Q: What is the target?

A: It is a bacterial RNA 2',3'-cyclic phosphodiesterase, and the binder is a nanobody.

Q: These are the starting sequences.

Target: MRLFIAVEIPEDVKEELGKTMEALKRKVSSVKWVEKENFHITLRFIGEVQEDKLPVIEGVIDEVSSKFSPFDIELKGVGNFPYVIWIGIDKGKEILSDISYSIEGPLIKAGFPPADKLFSPHITLGRVKKRIENFQGVDFGPLSFRADSITLMQSQLFSSGPVYTPLKISPFKKI

Starting nanobody: QVQLQESGGGLVQAGGSLRLSCAASGNTSSIYAMGWYRQAPGKEREFVAAILRNGITFYADSVKGRFTISRDNAKNTVYLQMNSLKPEDTAVYYCASNFNLYWGQGTQVTVSS

The two are predicted to dock like this:
Amino acid sequence: MRLFIAVEIPEDVKEELGKTMEALKRKVSSVKWVEKENFHITLRFIGEVQEDKLPVIEGVIDEVSSKFSPFDIELKGVGNFPYVIWIGIDKGKEILSDISYSIEGPLIKAGFPPADKLFSPHITLGRVKKRIENFQGVDFGPLSFRADSITLMQSQLFSSGPVYTPLKISPFKKI
Amino acid sequence: QVQLQESGGGLVQAGGSLRLSCAASGNTSSIYAMGWYRQAPGKEREFVAAILRNGITFYADSVKGRFTISRDNAKNTVYLQMNSLKPEDTAVYYCASNFNLYWGQGTQVTVSS
Repeated sequence: MRLFIAVEIPEDVKEELGKTMEALKRKVSSVKWVEKENFHITLRFIGEVQEDKLPVIEGVIDEVSSKFSPFDIELKGVGNFPYVIWIGIDKGKEILSDISYSIEGPLIKAGFPPADKLFSPHITLGRVKKRIENFQGVDFGPLSFRADSITLMQSQLFSSGPVYTPLKISPFKKI
Repeated sequence: QVQLQESGGGLVQAGGSLRLSCAASGNTSSIYAMGWYRQAPGKEREFVAAILRNGITFYADSVKGRFTISRDNAKNTVYLQMNSLKPEDTAVYYCASNFNLYWGQGTQVTVSS
């Protein structure tokens, strides 16, 4: 099973991201755009996992979510990494980083390899095969929503594209 | 961009205690976790303990209840208090930031029987 841990995006926010993506499609070419329904904030990519390890990962996200409260995320700006076009996160990025690194410790203890890059929270809009050199974006945001859970997601690739299925939703607990 | 400097290693008798320190410098605003790994001769490096900037701690099963990780944010320093030391705890102890992003040079801990 191909797995990742994420914060899900509300439908009304996905609609606004979709409008921005449509504007960007008129400005940039040769991009594999993410389907609107697939927008999310990745906290930890796990990769290919044997099904008997699923309870361990579910236990990790339950334990981590119990240590955080719901918080606001403010989306702002369009930017890029060398091969990725993304929406930036202004408010809440430090809390997202704290959650991501809180997941890391228990996964390492359970025998998963460490992540090999600094966590940089964002929403991916599209990917390219050739390095982006002169990116001209459009304005986005600010647009806020409340994060109240983390979700274990399965990624399956079909001929129609990737489909993400929630396997477990672990609510943040207030304390 | 982050430099880590360990101190506090040494020789100690079994059952004794030792306190390791790791001071971070450079771009310390990028540090979300600090922790310790160890490597005994002929063995792979293993996770020991970590502390997040929000205070959450993690321990390997082999040290839980005997070792305590703590931090002083004003000094960008983490400490590993090692109690009830065993000969099996003999290793080079490495400080790491963000679990495996930046590494110190290591400090030797030797526990004699």

Where is the site, and what kind of evidence describes it?

A: The nanobody lies along a target helix running through E94, D98, Y101, G105 and K109, and reaches the following loop, from P114 to L118. Numbering is sequential along each chain and follows no antibody scheme. All structures and binding outcomes here are computer predictions, not measurements. Every edit is in the binder, and each round is compared with the running best.

Q: Round 1 is F99I, in CDR3. Is predicted binding tighter, looser or the same?

A: Much looser. The binder's F99 lies against target Y101, E104, G105 and I108, and with isoleucine the model cannot place the nanobody reliably. Glycine leaves the helix surface open, and a flat ring probably covers it better than a short, branched chain. F99 stays.

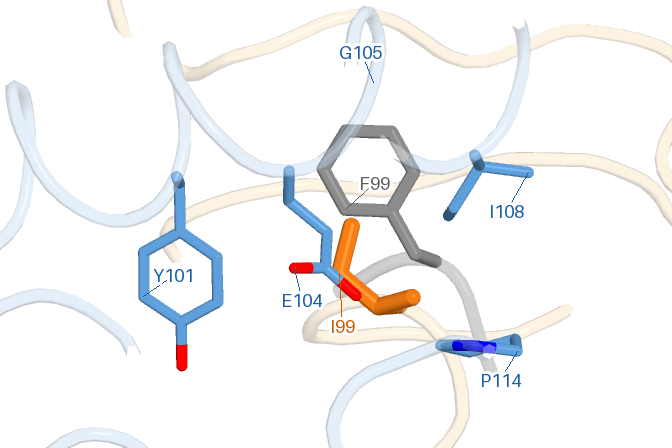
F99I beside target Y101, E104, G105 and I108, with the old side chain gray, the new one orange and target residues blue. Throughout, dashed lines are the polar contacts of just the one model drawn; the discussion ignores those that don't recur across predictions.

Q: What does F58T, in CDR2, do to predicted affinity in round 2?

A: It raises it greatly. The phenylalanine rests on target S102, G105 and P106, whereas threonine meets G105 and K109. The smaller, partly polar side chain may let this edge of the nanobody settle more comfortably against the helix. F58T enters the running best.

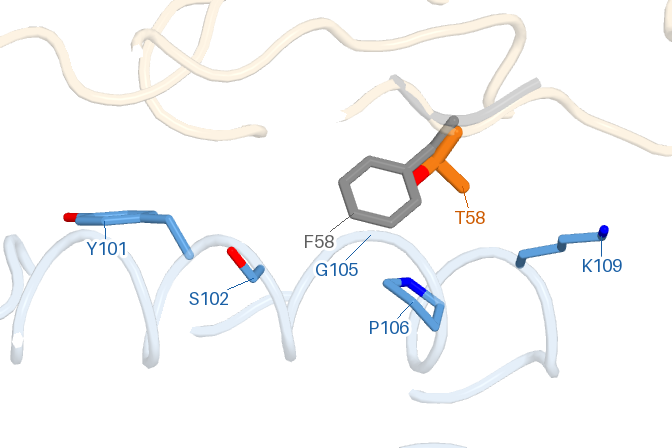
F58T with target S102, G105, P106 and K109.

Q: Say round 3 puts L101T into CDR3. Is a gain, a loss or no real change expected?

A: A loss. In the running best, the binder's L101 reaches target K117 and L118 in the loop. Threonine keeps only L118, probably because it is shorter, and the hydrogen bonds from binder Y32 and R53 to target E94 also disappear. Leucine is kept.

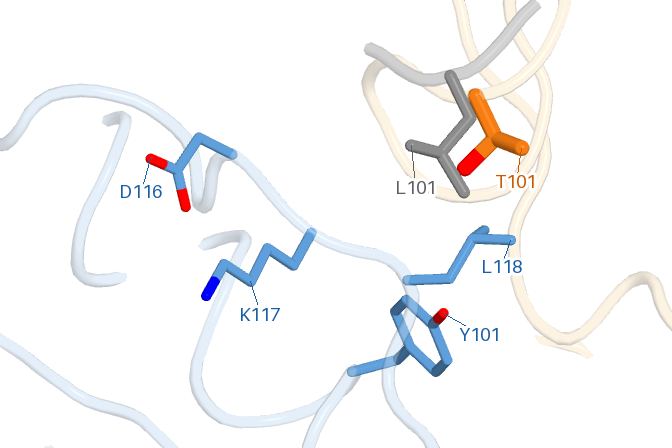
L101T with target D116, K117 and L118.

Q: Round 4 pairs L52Y in CDR2 with N98K in CDR3. Do they weaken or strengthen modelled binding?

A: They weaken it sharply. The binder's L52 and N98 both touch target Y101, and L52 also meets S102. The variant has no trustworthy docked position. Larger side chains may crowd the target's tyrosine, but the pair does not show which edit is responsible. Neither is retained.

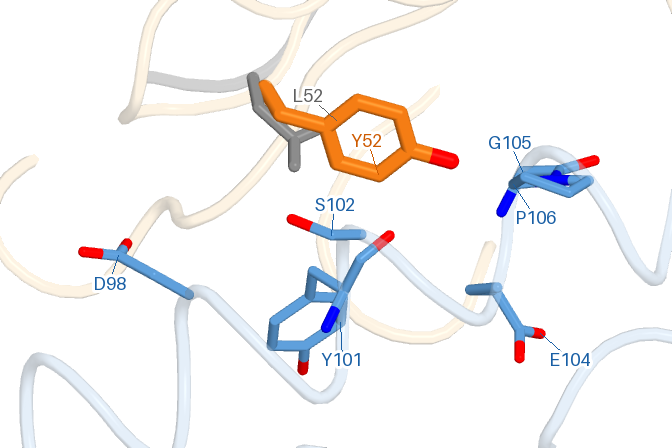
L52Y laid onto the earlier design's pose, with target Y101, S102 and G105.

Q: What is the predicted verdict on R53K, in CDR2, in round 5?

A: Far looser. The binder's R53 forms salt bridges with target E94 and D98 and a hydrogen bond to the E94 backbone. Lysine only grazes D98, and the binder also loses the Y32 bond to E94 and the L101 contact with K117. Both side chains are positive, so arginine's reach and its broad, hydrogen-bonding tip seem to matter beyond charge. R53 stays.

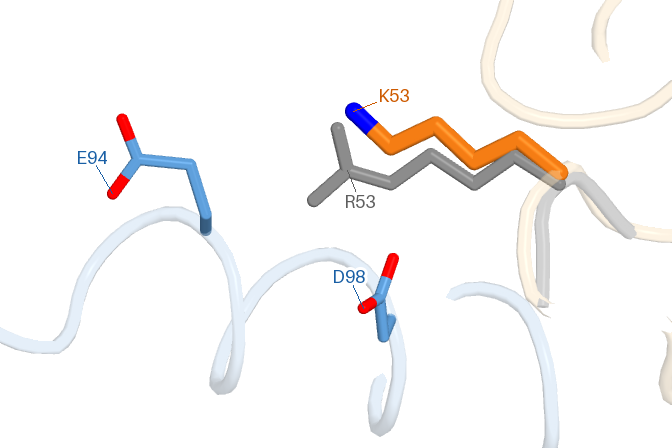
R53K with target E94 and D98.

Q: How does computed affinity respond to I56K with T58I, both in CDR2, in round 6?

A: It falls steeply. The binder's I56 leans on target K67, and T58 on G105 and K109, but the variant's placement is too uncertain to give new contacts. Lysine facing lysine could repel, and isoleucine removes the threonine hydroxyl, though these effects cannot be separated. Both edits are dropped.

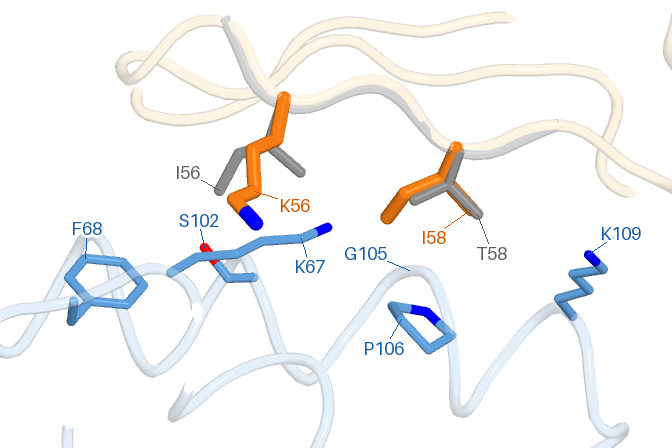
T58I and I56K laid onto the earlier design's pose, with target K67, G105 and K109.

Q: Suppose round 7 brings Y32L into CDR1. Does the model give a gain, a loss or no real change?

A: A large loss. The binder's Y32 lies against target S97 and Y101 and hydrogen-bonds to E94. Leucine holds only Y101, and binder L101 slips off target K117. Tyrosine's broad ring and polar tip appear to suit this partly polar stretch of helix, so it remains.

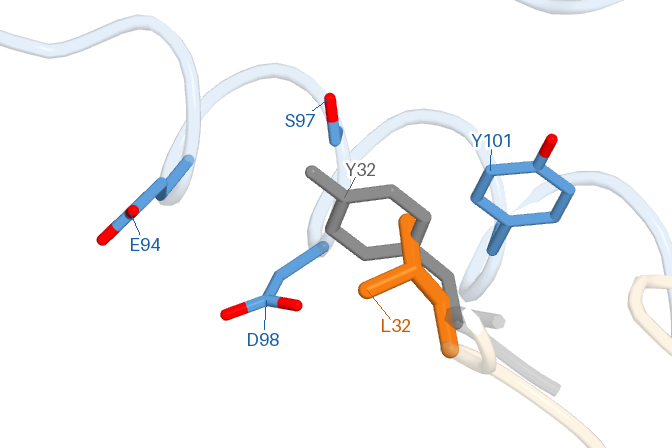
Y32L with target E94, S97, D98 and Y101.

Q: Does Y59D, in CDR2, weaken or strengthen predicted binding in round 8?

A: It strengthens it. The binder's Y59 only brushes target K109, while D59 hydrogen-bonds to that lysine through its own backbone. Since the bond does not use the new side chain, the benefit may come from a small shift in the backbone, or from extra negative charge in the lysine's general area. Y59D joins F58T in the running best.

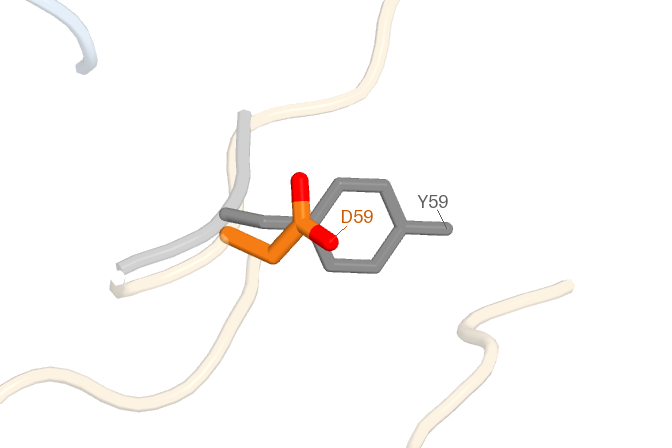
Y59D, with no target residue close enough to be drawn.

Q: Round 9 is L52F alone. Is modelled binding tighter, looser or the same?

A: Much looser. Leucine fits against target Y101 and S102, and with phenylalanine no dependable complex emerges. Both are hydrophobic, which points to size or shape as the problem. A ring that does not fit could also account for round 4. L52 stays.

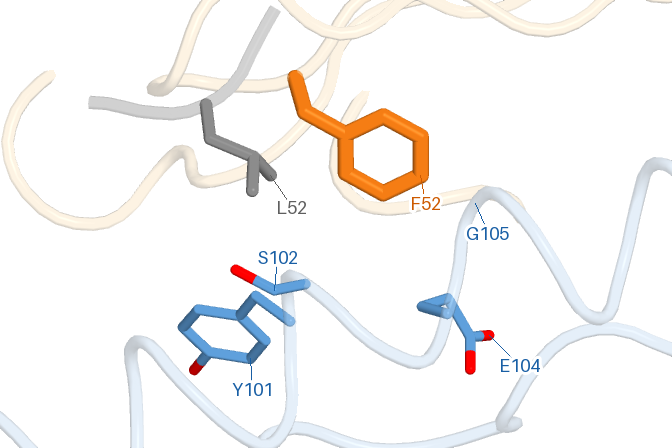
L52F with target Y101, S102, E104 and G105.

Q: What do T58S and F99M do to expected affinity in round 10?

A: They lower it greatly. The binder's T58 and F99 both meet target G105, with T58 extending to K109 and F99 to Y101, E104 and I108. The model finds no convincing arrangement for the variant. Serine gives up a methyl group and methionine replaces a rigid ring with a flexible chain, so either could loosen the fit. Neither carries forward.

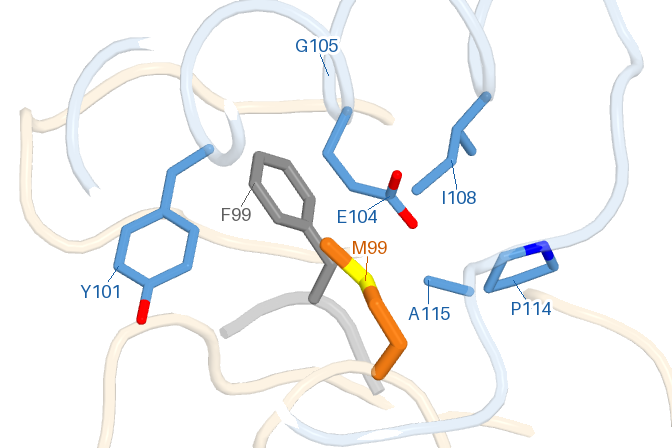
F99M with target Y101, E104, G105 and I108.

Q: Say round 11 combines Y32R and L52W. Is the prediction a gain, a loss or no real change?

A: A large loss. In the running best, binder Y32 touches target S97 and Y101, and L52 touches Y101 and S102. After the edits, the docking is unreliable. Tryptophan is a still larger ring at position 52, consistent with crowding, but losing Y32 may contribute too. The pair is discarded.

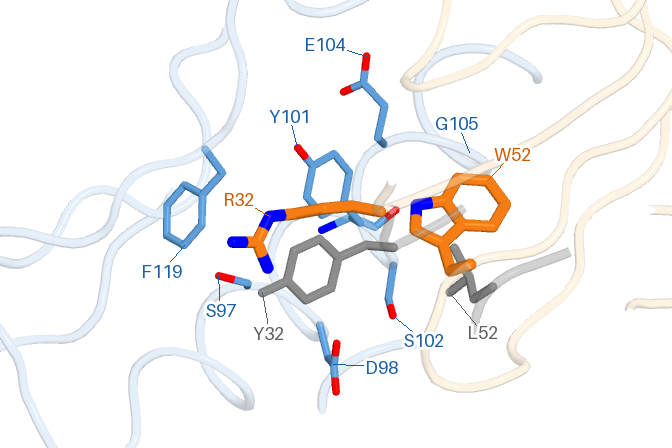
Y32R and L52W with target S97, D98, Y101 and S102.

Q: Does L101I weaken or strengthen computed binding in round 12?

A: Neither; it is about steady. Like leucine, isoleucine reaches both target K117 and L118. The loop seems to accept either branching pattern in a hydrophobic side chain of this size. With no clear gain, the running best keeps leucine.

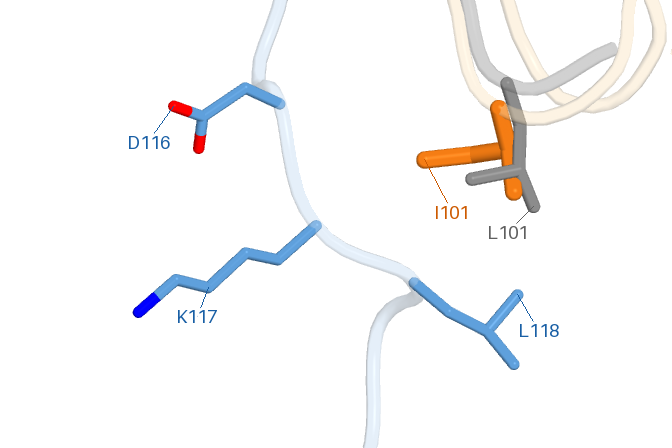
L101I with target D116, K117 and L118.

Q: What verdict does the model give on Y102H, in CDR3, in round 13?

A: About the same binding. Neither tyrosine nor histidine at binder position 102 keeps a lasting contact with the target, which probably explains the indifference. The tyrosine is left in place.

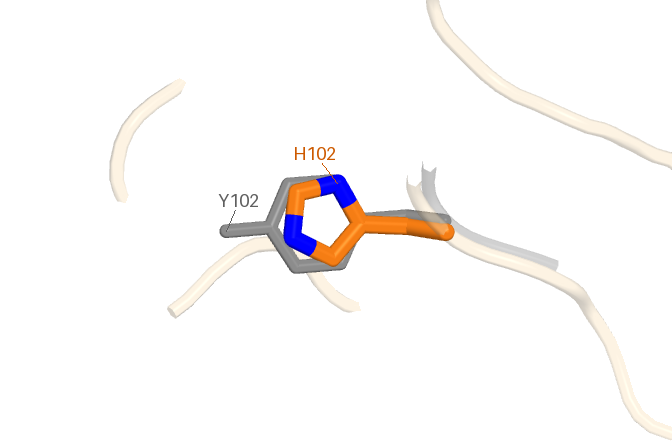
Y102H, with no target residue near enough to be drawn.

Q: In round 14, what does L101V do to predicted affinity?

A: It lowers it. Valine keeps the contact with target L118 but loses K117, as threonine does. Because valine is nonpolar and similarly branched isoleucine is tolerated, reach is the likeliest explanation across these variants. The binder keeps L101.

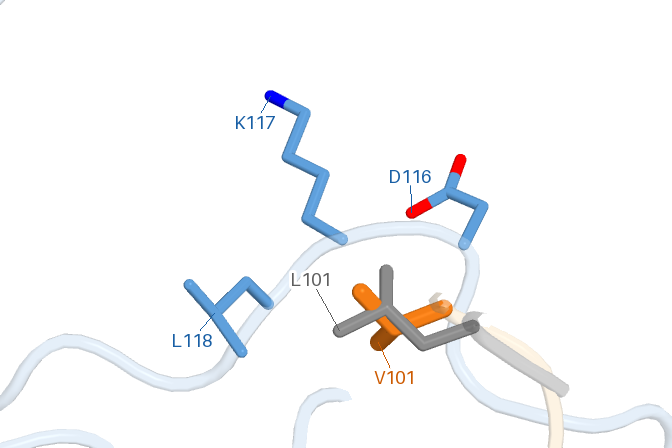
L101V with target D116, K117 and L118.

Q: Suppose round 15 introduces Y32Q and F99M. Is a gain, a loss or no real change predicted?

A: A large loss. The binder's Y32 and F99 both press on target Y101, with Y32 also covering S97 and F99 covering E104, G105 and I108. Without them the nanobody's position is uncertain. Losing aromatic surface is a plausible cause, though neither edit's share is known. Both rings stay.

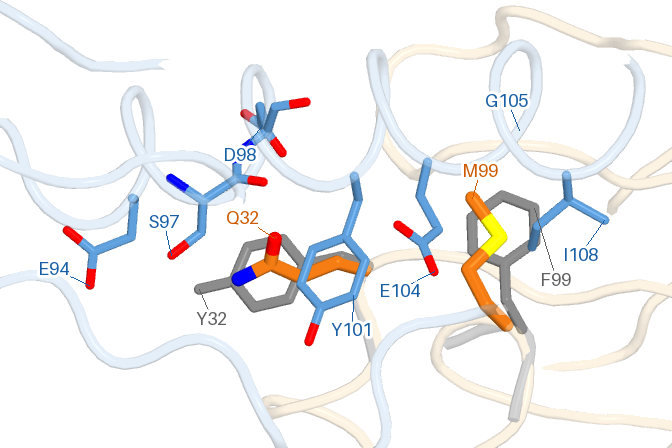
F99M and Y32Q laid onto the earlier design's pose, with target S97, Y101, G105 and I108.

Q: Do Y32N and R53S weaken or strengthen modelled binding in round 16?

A: They weaken it greatly. Asparagine at binder position 32 keeps target Y101 but loses S97, and serine at 53 trades the salt bridge with target D98 for a faint touch. Binder N98 gains a hydrogen bond to target Y101, which apparently cannot make up for the shorter side chains. Neither edit is kept.

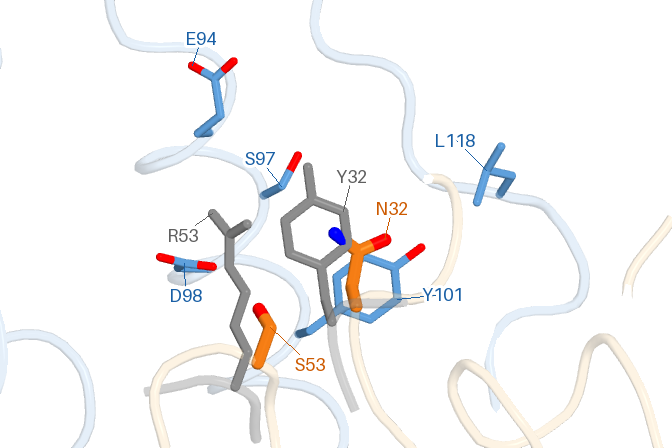
Y32N and R53S with target E94, S97, D98 and Y101.

Q: Round 17 pairs S30I in CDR1 with N54I in CDR2. Is predicted binding tighter, looser or the same?

A: Tighter. The binder's S30 only skims target L118, and N54 only skims F68, D98 and S102. Now I30 sits firmly against L118, and I54 against F68 and D98. Isoleucine probably adds useful nonpolar contact beside the target's leucine and phenylalanine, though the credit cannot be divided. Both edits enter the running best.

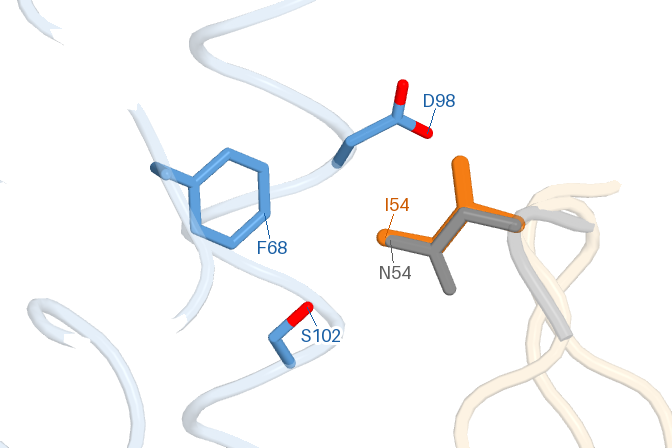
N54I with target F68, D98 and S102.

Q: Which design is best overall?

A: The one carrying S30I, N54I, F58T and Y59D. It is predicted to bind far better than the start, and its interface is modelled with confidence.

Final nanobody: QVQLQESGGGLVQAGGSLRLSCAASGNTSIIYAMGWYRQAPGKEREFVAAILRIGITTDADSVKGRFTISRDNAKNTVYLQMNSLKPEDTAVYYCASNFNLYWGQGTQVTVSS

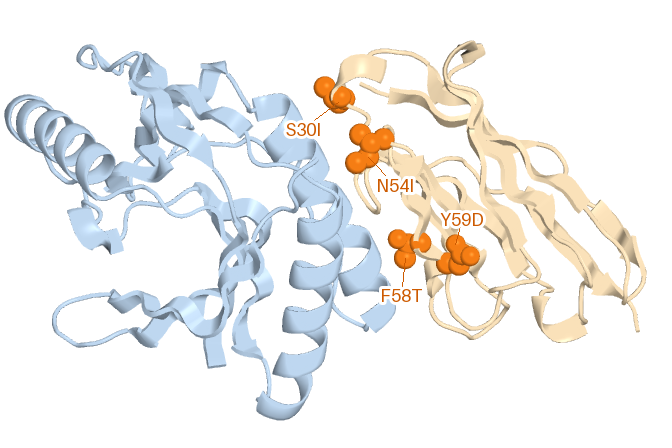
The whole final complex, with the target pale blue, the binder pale orange and the side chains that differ from the start as orange spheres.

Q: What does this target want from a binder?

A: The predictions favor a close fit around target Y101, made by aromatic rings at binder positions 32 and 99 and a leucine at 52. They favor arginine at 53, facing the acidic E94 and D98. Toward target K109, they favor threonine over phenylalanine at 58 and aspartate over tyrosine at 59.

At the edges, they favor leucine or isoleucine at binder position 101, long enough to reach target K117 and L118, and isoleucines at 30 and 54, taken as a pair, against target L118 and F68. The changes to avoid are a ring at binder position 52, loss of the rings at 32 or 99, a shorter side chain at 101, and lysine as a stand-in for R53.